# Editing a nanobody against a Cas6 domain protein

The target is a CRISPR-associated Cas6 C-terminal domain-containing protein from Propionibacterium: MPDRSRGVASRRVAAIRWELRTRRPYPAWAGILATDRLRHLVVSGLDESTDPEDFLLTGHGAGPLTEHRFGYHAHAHWLWIEDDEQHVVGLALWCRPGLAAPQRDRVLSVRRLSRPDFNDAGFQPGDLSISGVGSAADALPELGSGLVSTAWASAVPYLLTLHTKRSRQWEDVVAQDVQRYLDHYYGVGAVRLITLQFGRAASNYRTSRWDPADSPSEAVWIERMEVDVPLTGPVCLGRHSHFGFGRFVPLADGLVTDPGLP

The starting binder is a nanobody: QVQLVESGGGLVQPGGSLRLSCAASGITSSSFFSGWYRQAPGKQRELVARSYKKRLPVYADSVKGRFTISRDNDKSTVYLQMNSLKPEDTAVYYCNILVYLRSQGVAEESWGQGTQVTVSS

Predicted structure:
């Protein structure tokens, strides 16, 4: 570490993981309600902030300043973690540049996923206990964090931003949408989509946040996304990727290992 | 290691029915995507049907209403019931399973060797 004088107080935290305990099982199809609520609980009171570090939490009002200092789409991802029974059992924050100590401590102070003042059948309030703090690789292994791969599969539906008719051009629209988000996250021309295998998601996932102006999105399950350069997890793409949708995990056959890899 | 063996293919007349089976071994969880793909000579492989736990299956438009995917978790077997078969359904049919290893943050895809379905008079 080139500047030890900044010590522990200057170390940035890229990932925070909570275990979520609810009275009844929390259905994964309602996961976006939990992540949107978690974000709200953290960012409440920051609406008027001019601190660039707070923009990593809010994502609003940060545009050119955040992009100049931290890179594109650097603000926090609010993610849900589900088990094999499709229940939400954890929540996570992932923020690629990492959070400075004041913002980290604000996030760590959230100890309960409290019910907002509205009726939504899927949402389950519950207790939050910190179970991981540090790098994404250390705190969020469920996201494939730190793993490097050219092949990826969605672990949660990918949501489209482009409107499409259900027609013969559907495949091209989805590939274009995915390529657009690869460009947004990694830079234009940095990552090229090679292969995309997907199907419509015949699921009842709630795809909109609490905001009534947020329209439902079309969803696909991406069985295989191959790219021309290896990506390092986490990989989150598509509409509402900062709220848990479009989260990918590496496919085992695409993993890049040490130099001994054939 | 998940290993898949397809069976149930064969020669059938137009309008006939076949039931494909995909026996899976090495699966330690019921949490997996399962699907059937087909590939006719000179064409790209295409999705026929896909299923995941309690979600409604997804079908290709060309087979919707005629084909039904199902599974028996006790036998670790995935089925494709094919009714009202047409000559254009002639292809090698492949079983595919995608298993999520959630604690490791990785998914594993497995393919069977394929079973031939031929629909001709």
């Amino acid at each position: 570490m080139p500047d030890r004088s900044r010590g522990v107080a200057s170390r940035r935290v890229a990932a925070i993981r909570w275990e979520l305990r609810t009275r009844r099982p929390y259905p994964a199809w309602a996961g976006i309600l939990a992540t949107d609520r978690l974000r709200h609980l953290v960012v409440s009171g920051l609406d008027e902030s001019t601190d660039p570090e707070d923009f990593l939490l809010t994502g609003h009002g940060a545009g050119p300043l955040t992009e100049h200092r931290f890179g594109y789409h650097a603000h926090a991802h609010w993610l849900w973690i589900e088990d094999d029974e499709q229940h939400v059992v954890g929540l996570a924050l992932w923020c690629r540049p990492g959070l400075a100590a004041p913002q980290r401590d604000r996030v760590l102070s959230v100890r309960r996923l409290s019910r907002p003042d509205f009726n939504d059948a899927g949402f389950q309030p519950g207790d939050l206990s910190i179970s991981g703090v540090g790098s994404a690789a250390d705190a969020l292994p469920e996201l494939g964090s730190g793993l490097v791969s050219t092949a990826w599969a969605s672990a949660v539906p990918y949501l489209l931003t482009l409107h499409t008719k259900r027609s013969r051009q559907w495949e091209d629209v989805v590939a274009q949408d995915v390529q657009r988000y690869l460009d947004h996250y990694y830079g234009v021309g940095a990552v090229r989509l090679i292969t995309l295998q997907f199907g419509r998601a015949a699921s009842n996932y709630r795809t909109s946040r609490w905001d009534p102006a947020d329209s439902p999105s079309e969803a696909v399950w991406i069985e295989r996304m191959e790219v021309d350069v290896p990506l390092t997890g986490p990989v989150c793409l598509g509409r509402h990727s900062h709220f848990g949708f479009g989260r990918f995990v590496p496919l085992a056959d695409g993993l890049v290992t040490d130099p001994g890899l054939p | 290691q998940v290993q898949l063996v397809e069976s149930g293919g064969g020669l059938v007349q137009p309008g006939g029915s076949l039931r494909l089976s995909c026996a899976a071994s090495g699966i330690t969880s019921s949490s997996f995507f399962s699907g059937w793909y087909r590939q006719a000579p000179g064409k790209q492989r295409e999705l026929v049907a896909r299923s995941y736990k309690k979600r409604l299956p997804v079908y290709a438009d060309s087979v919707k209403g005629r084909f039904t995917i199902s599974r028996d978790n006790d036998k670790s077997t995935v089925y494709l019931q094919m009714n009202s078969l047409k000559p254009e359904d002639t292809a090698v049919y492949y079983c595919n399973i995608l298993v999520y290893l959630r604690s490791q943050g990785v998914a594993e895809e497995s393919w069977g060797q394929g079973t031939q379905v031929t629909v001709s008079s």

The site spans an acidic loop (target D83 to E85), strands carrying target S154, W221, E223, R224 and V249, and a helix at target A252. Numbering is sequential along each chain, with no antibody scheme, and residues belong to the binder unless marked as the target's. None of these binders was made or tested; all structures and binding effects are predictions.

## L98G + V106F

Q: In CDR3, L98 grazes target A153, E223 and L251, and V106 rests on target A252. Should L98G + V106F be considered a downgrade from the starting design?

A: Yes, a large predicted downgrade, with no reliable placement on the target. Glycine may loosen the loop's base, or phenylalanine may crowd the helix.

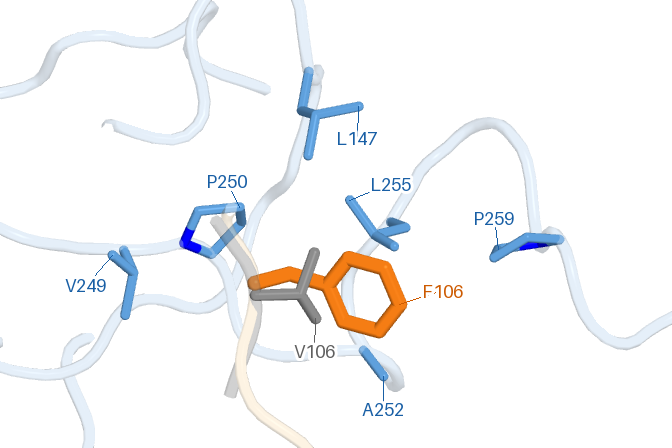
V106F near target V249, P250 and A252, with the old side chain grey, the new one orange and target residues blue. Here and below, any dashes link polar atoms that lie close in one sampled model; only those that persist from model to model count as bonds in the text.

## R55G + E109Y

Q: R55 in CDR2 lies against target Y205 and W221, hydrogen-bonding to the former. E109 in CDR3 forms a salt bridge with target R224, near the like-charged target D253. Would R55G + E109Y be a step backward?

A: Yes, predicted binding worsens. G55 only brushes target R200 and A202, while Y109 leans on target L251. That packing may be poor compensation for the lost polar bonds.

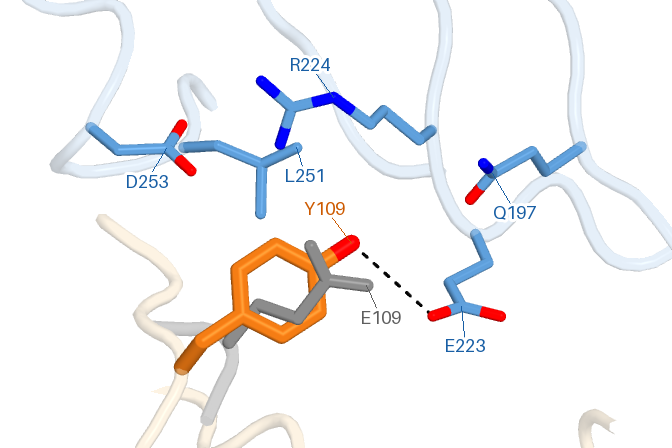
E109Y with target E223, R224, L251 and D253.

## R50I + Y100I

Q: R50 in CDR2 pairs its charge with target E223. Y100 in CDR3 covers target S154, A155 and V249 and hydrogen-bonds to the backbone of that serine. Is complex formation favoured or disfavoured by R50I + Y100I?

A: Strongly disfavoured in the prediction, which finds no dependable complex. Isoleucine offers neither a charge nor a hydroxyl, so either loss could matter.

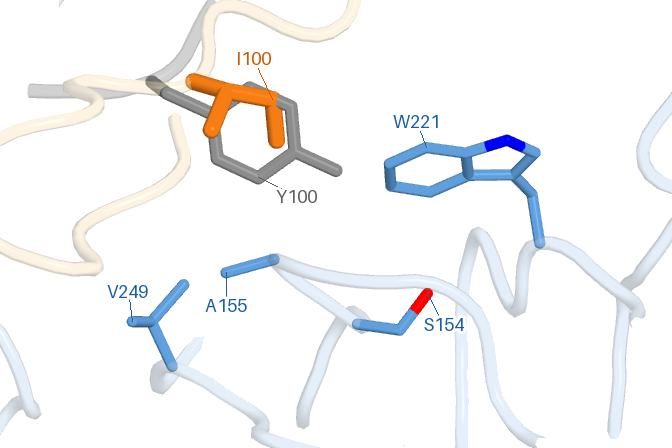
Y100I overlaid on the earlier complex, with target S154, A155, W221 and V249.

## R50P + Y52N + A107R

Q: R50 holds target E223, its CDR2 neighbour Y52 skims target Q86, and A107 in CDR3 bonds backbone to backbone with target P250 and A252. Is R50P + Y52N + A107R a downgrade?

A: Yes, a severe predicted downgrade, and the binder's position is uncertain. Proline removes a charge and may distort its strand, while arginine may be too bulky where the backbones meet.

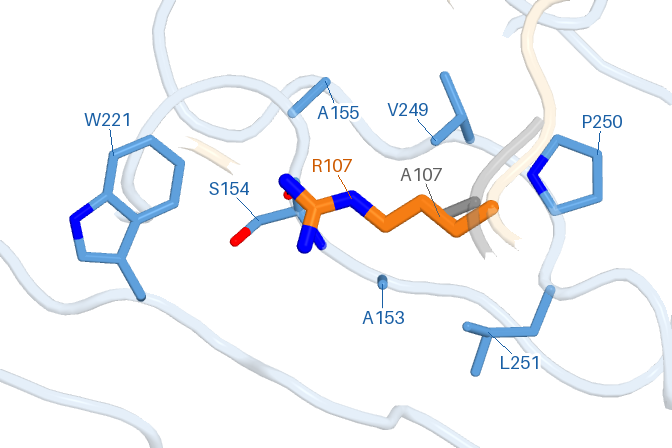
A107R with target A153, V249, P250 and L251.

## Y100N

Q: Y100 lays its ring over target S154, A155 and V249 and bonds to the target's backbone. Would Y100N alone be a step backward?

A: Yes, predicted binding worsens greatly, and no convincing complex emerges. Asparagine can hydrogen-bond but probably lacks the reach and broad surface of tyrosine, as would the isoleucine tried earlier.

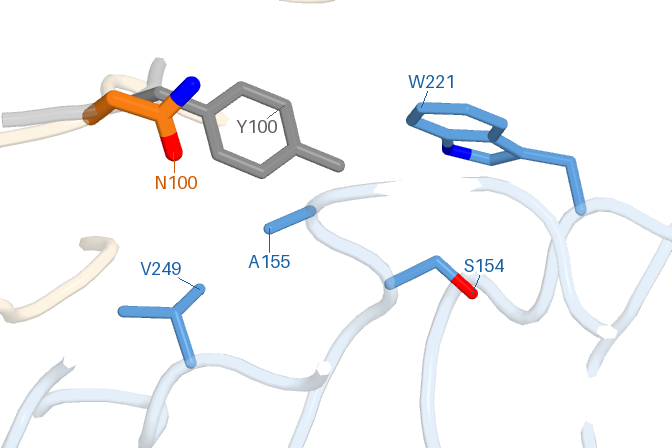
Y100N with target S154, A155, W221 and V249.

## S31T + Y52L + R102N

Q: S31 in CDR1 sits against target D84, and Y52 skims target Q86. R102 in CDR3 contacts target D83 and forms a salt bridge with target D84. Does S31T + Y52L + R102N favour or disfavour complex formation?

A: It is predicted to disfavour it heavily, leaving no trustworthy arrangement. Removing a positive charge beside the acidic loop is one plausible cause among these edits.

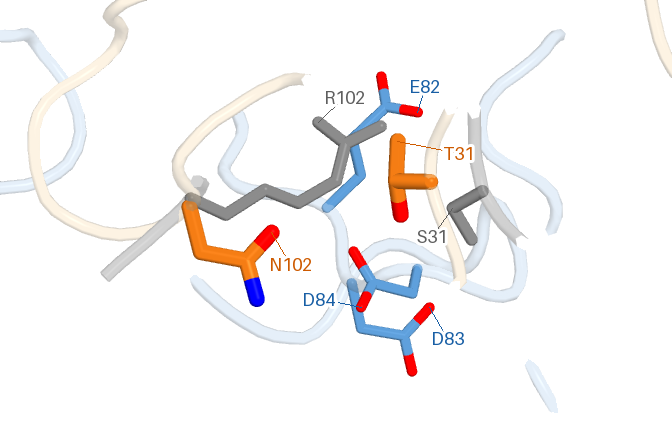
R102N and S31T overlaid on the earlier complex, with target E82, D83 and D84.

## Y52D + L98I + S103F

Q: These positions make only glancing contacts: Y52 with target Q86, L98 with target A153, E223 and L251, and S103 in CDR3 with target P141 and E142. Should Y52D + L98I + S103F count as a downgrade?

A: No, a predicted upgrade, and all three edits carry forward. D52 hydrogen-bonds to target Q86, I98 packs against target E223, and F103 merely grazes target P141. R50 gains a bond to the backbone of target R200, while R102 loses its salt bridge to target D84. Firmer contacts at 52 and 98 may explain the gain, though no edit is isolated.

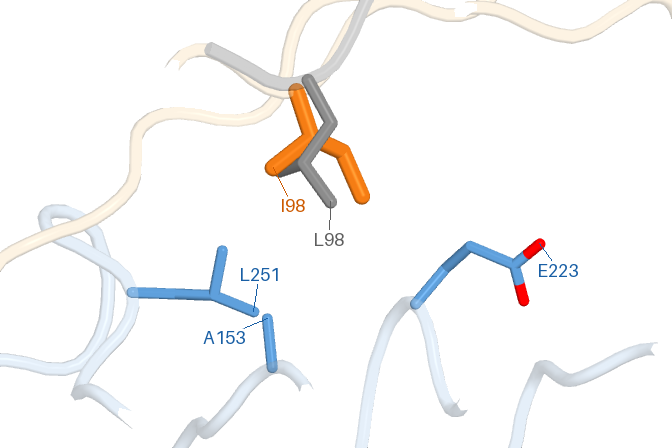
L98I with target A153, E223 and L251.

## R50Y + E109Q

Q: In the best design so far, R50 pairs with target E223, rests on target W221 and bonds to the backbone of target R200. E109 pairs with target R224. Would R50Y + E109Q be a step backward?

A: Yes, a long step backward in predicted binding, with no credible docking. Both replacements are neutral, suggesting that hydrogen-bonding groups cannot stand in for these complementary charges.

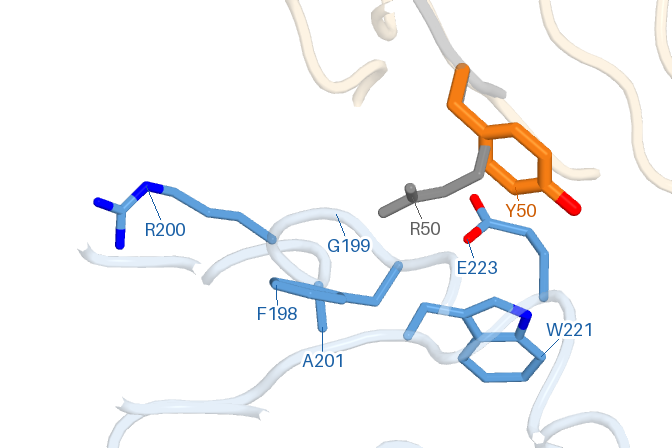
R50Y overlaid on the earlier complex, with target R200, W221 and E223.

## R55G

Q: R55 now forms a salt bridge with target E82, contacts target A202 and hydrogen-bonds to target Y205. Is complex formation favoured or disfavoured by R55G alone?

A: Favoured, by prediction, so G55 joins the best design so far. It makes no lasting contact itself, but K53 switches its salt bridge from target E85 to target E82, S30 bonds to the backbone of target D84, and framework Y37 bonds to target Q197. Glycine may let CDR2 resettle. This casts suspicion on E109Y in the earlier pairing, although the background differed.

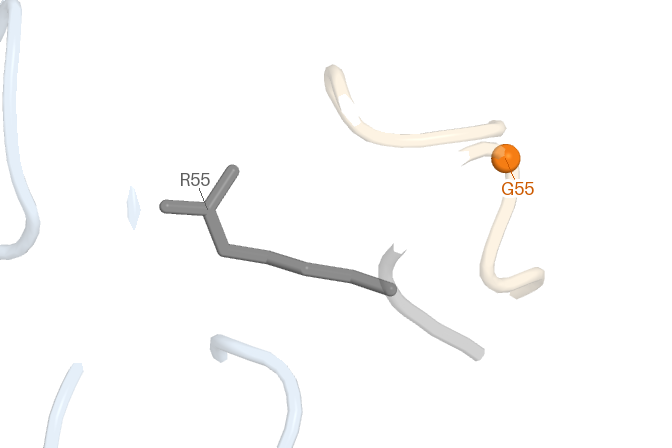
R55G, with the old binder overlaid on the new complex and no target residue near enough to draw.

## S34D

Q: S34 in CDR1 has no consistent contact with the target. Is S34D a downgrade from the best design so far?

A: Yes, a large predicted downgrade, with no well-defined complex. Contacts do not explain it. This position often faces a nanobody's core, where a charge could disturb the fold.

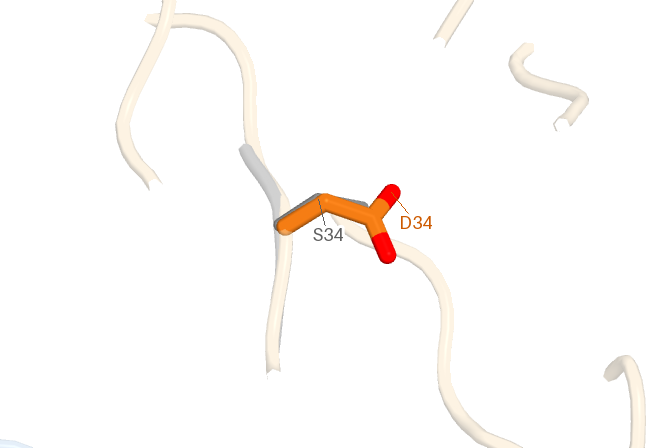
S34D overlaid on the earlier complex, with no target residue near enough to draw.

## F33R + D52I + K54F

Q: F33 in CDR1 lies on target W221. In CDR2, D52 now just reaches target A202 and W221, and K54 brushes target W29, Q86, N204 and Y205. Would F33R + D52I + K54F set the binder back?

A: Yes, predicted binding worsens sharply. R33 keeps the contact with target W221 and pairs with target E223, F54 lies on target E85 and Q86, and I52 makes no stable contact. However, K53 loses its bonds to target E82 and A155. The new contacts may come at the cost of CDR2's overall fit.

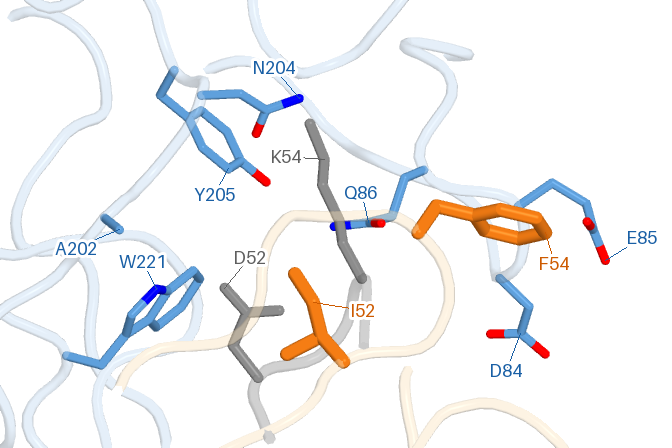
K54F and D52I with target E85, Q86, A202 and W221.

## F32L + D52Y

Q: F32 in CDR1 makes no persistent target contact, and D52 lightly touches target A202 and W221. Is complex formation favoured or disfavoured by F32L + D52Y?

A: Neither; predicted formation is about the same, and the edits are dropped. Y52 packs against target A201, W221 and E223 and hydrogen-bonds to that glutamate, while L32 grazes target S154, A155 and V249. Meanwhile S31 leaves target D84 and I98 leaves target E223, so gains and losses may cancel.

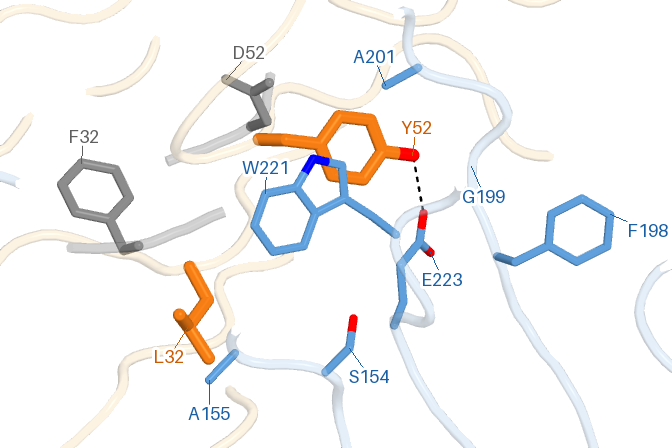
D52Y and F32L with target S154, A155, A201, W221 and E223.

## R102Y + A107P

Q: R102 now contacts target D83 and pairs with target E142, near the like-charged target R17. A107 still bonds to the backbone of target P250 and A252. Should R102Y + A107P be considered a downgrade?

A: Yes, a steep predicted downgrade, without a reliable binding position. Proline lacks the backbone NH that such pairing uses, and tyrosine gives up the salt bridge; either could be responsible.

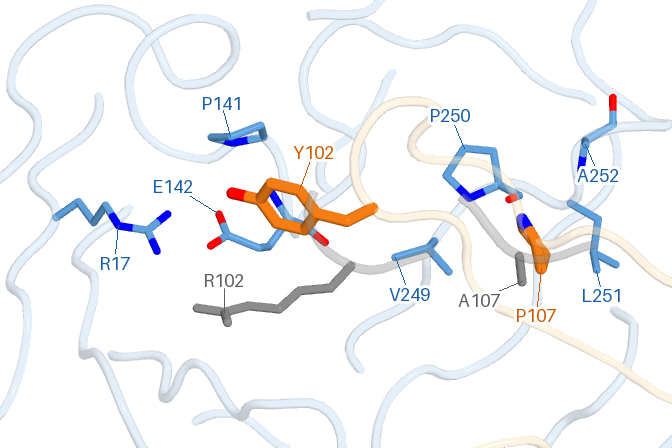
R102Y and A107P overlaid on the earlier complex, with target R17, E142, P250 and A252.

## S31I + F103L

Q: S31 nestles against target D84, and F103 grazes target P141. Would S31I + F103L be a step backward?

A: Yes, predicted binding worsens. L103 still grazes target P141, but I31 loses hold of target D84, and S30 loses its bond there, although R102 regains one. A branched side chain may fit poorly against this loop, which would also apply to the earlier threonine.

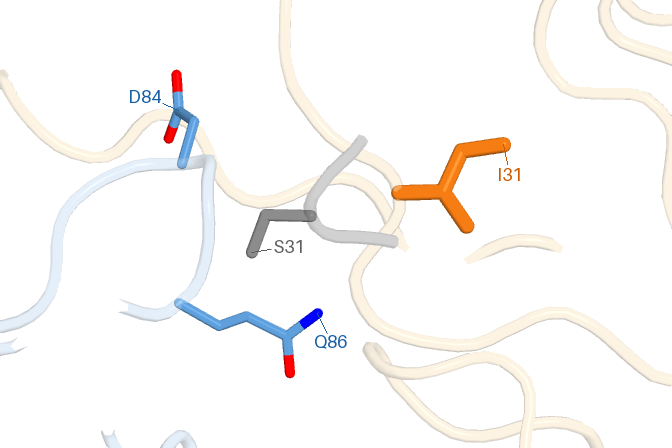
S31I with target D84 and Q86.

## D52Y + K54G

Q: D52 lightly touches target A202 and W221, and K54 brushes target W29, Q86, N204 and Y205. Does D52Y + K54G favour or disfavour complex formation?

A: It is predicted to favour it, and both edits are kept. Y52 spreads over target G199, A201, W221 and E223, hydrogen-bonding to the glutamate. G54 only skims target Q86 and N204, while K53 gains a backbone bond to target Q86 and gives up target E82. Since D52Y brought no gain alongside F32L, glycine may help the loop seat the tyrosine, but neither edit was tried alone.

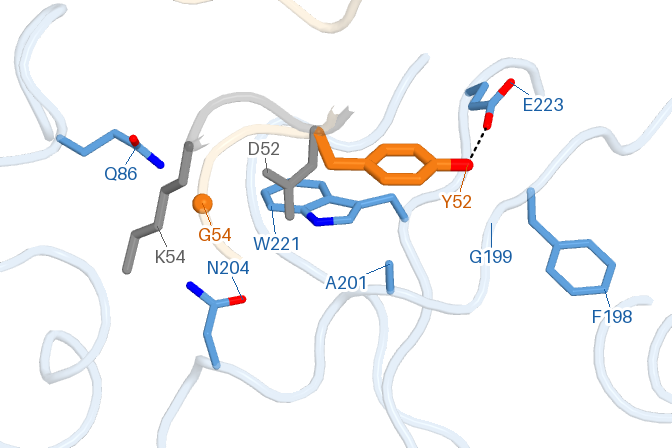
D52Y and K54G with target Q86, G199, A201, W221 and E223.

## The resulting design

The best design overall carries K54G + R55G + L98I + S103F, with the original Y52 restored: QVQLVESGGGLVQPGGSLRLSCAASGITSSSFFSGWYRQAPGKQRELVARSYKGGLPVYADSVKGRFTISRDNDKSTVYLQMNSLKPEDTAVYYCNIIVYLRFQGVAEESWGQGTQVTVSS

It is predicted to bind far better than the start, with a confidently modelled interface.

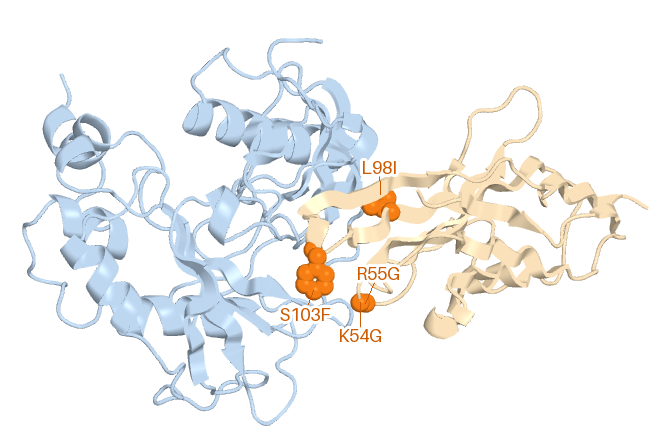
The whole final complex, with the target pale blue, the binder pale orange and side chains that differ from the start as orange spheres.

## What this target wants

The predictions favour aromatic side chains at 33 and 52 against target W221 and E223, with isoleucine at 98 alongside. Tyrosine at 100, covering target S154, A155 and V249, has direct support from a single edit.

They also favour complementary charges: R50 for target E223, E109 for target R224 and R102 for target E142. Small serines at 29 to 31 suit target D84, and alanine at 107 allows backbone pairing with target P250 and A252. These preferences are less certain, resting on modelled contacts and combined edits.

In CDR2, the predictions favour K53, which bonds to target Q86 and A155, followed by glycines at 54 and 55. They argue against shortening Y100 or putting aspartate at 34 and, more tentatively, against neutralising the salt bridges, branching at 31, or placing arginine or proline at 107.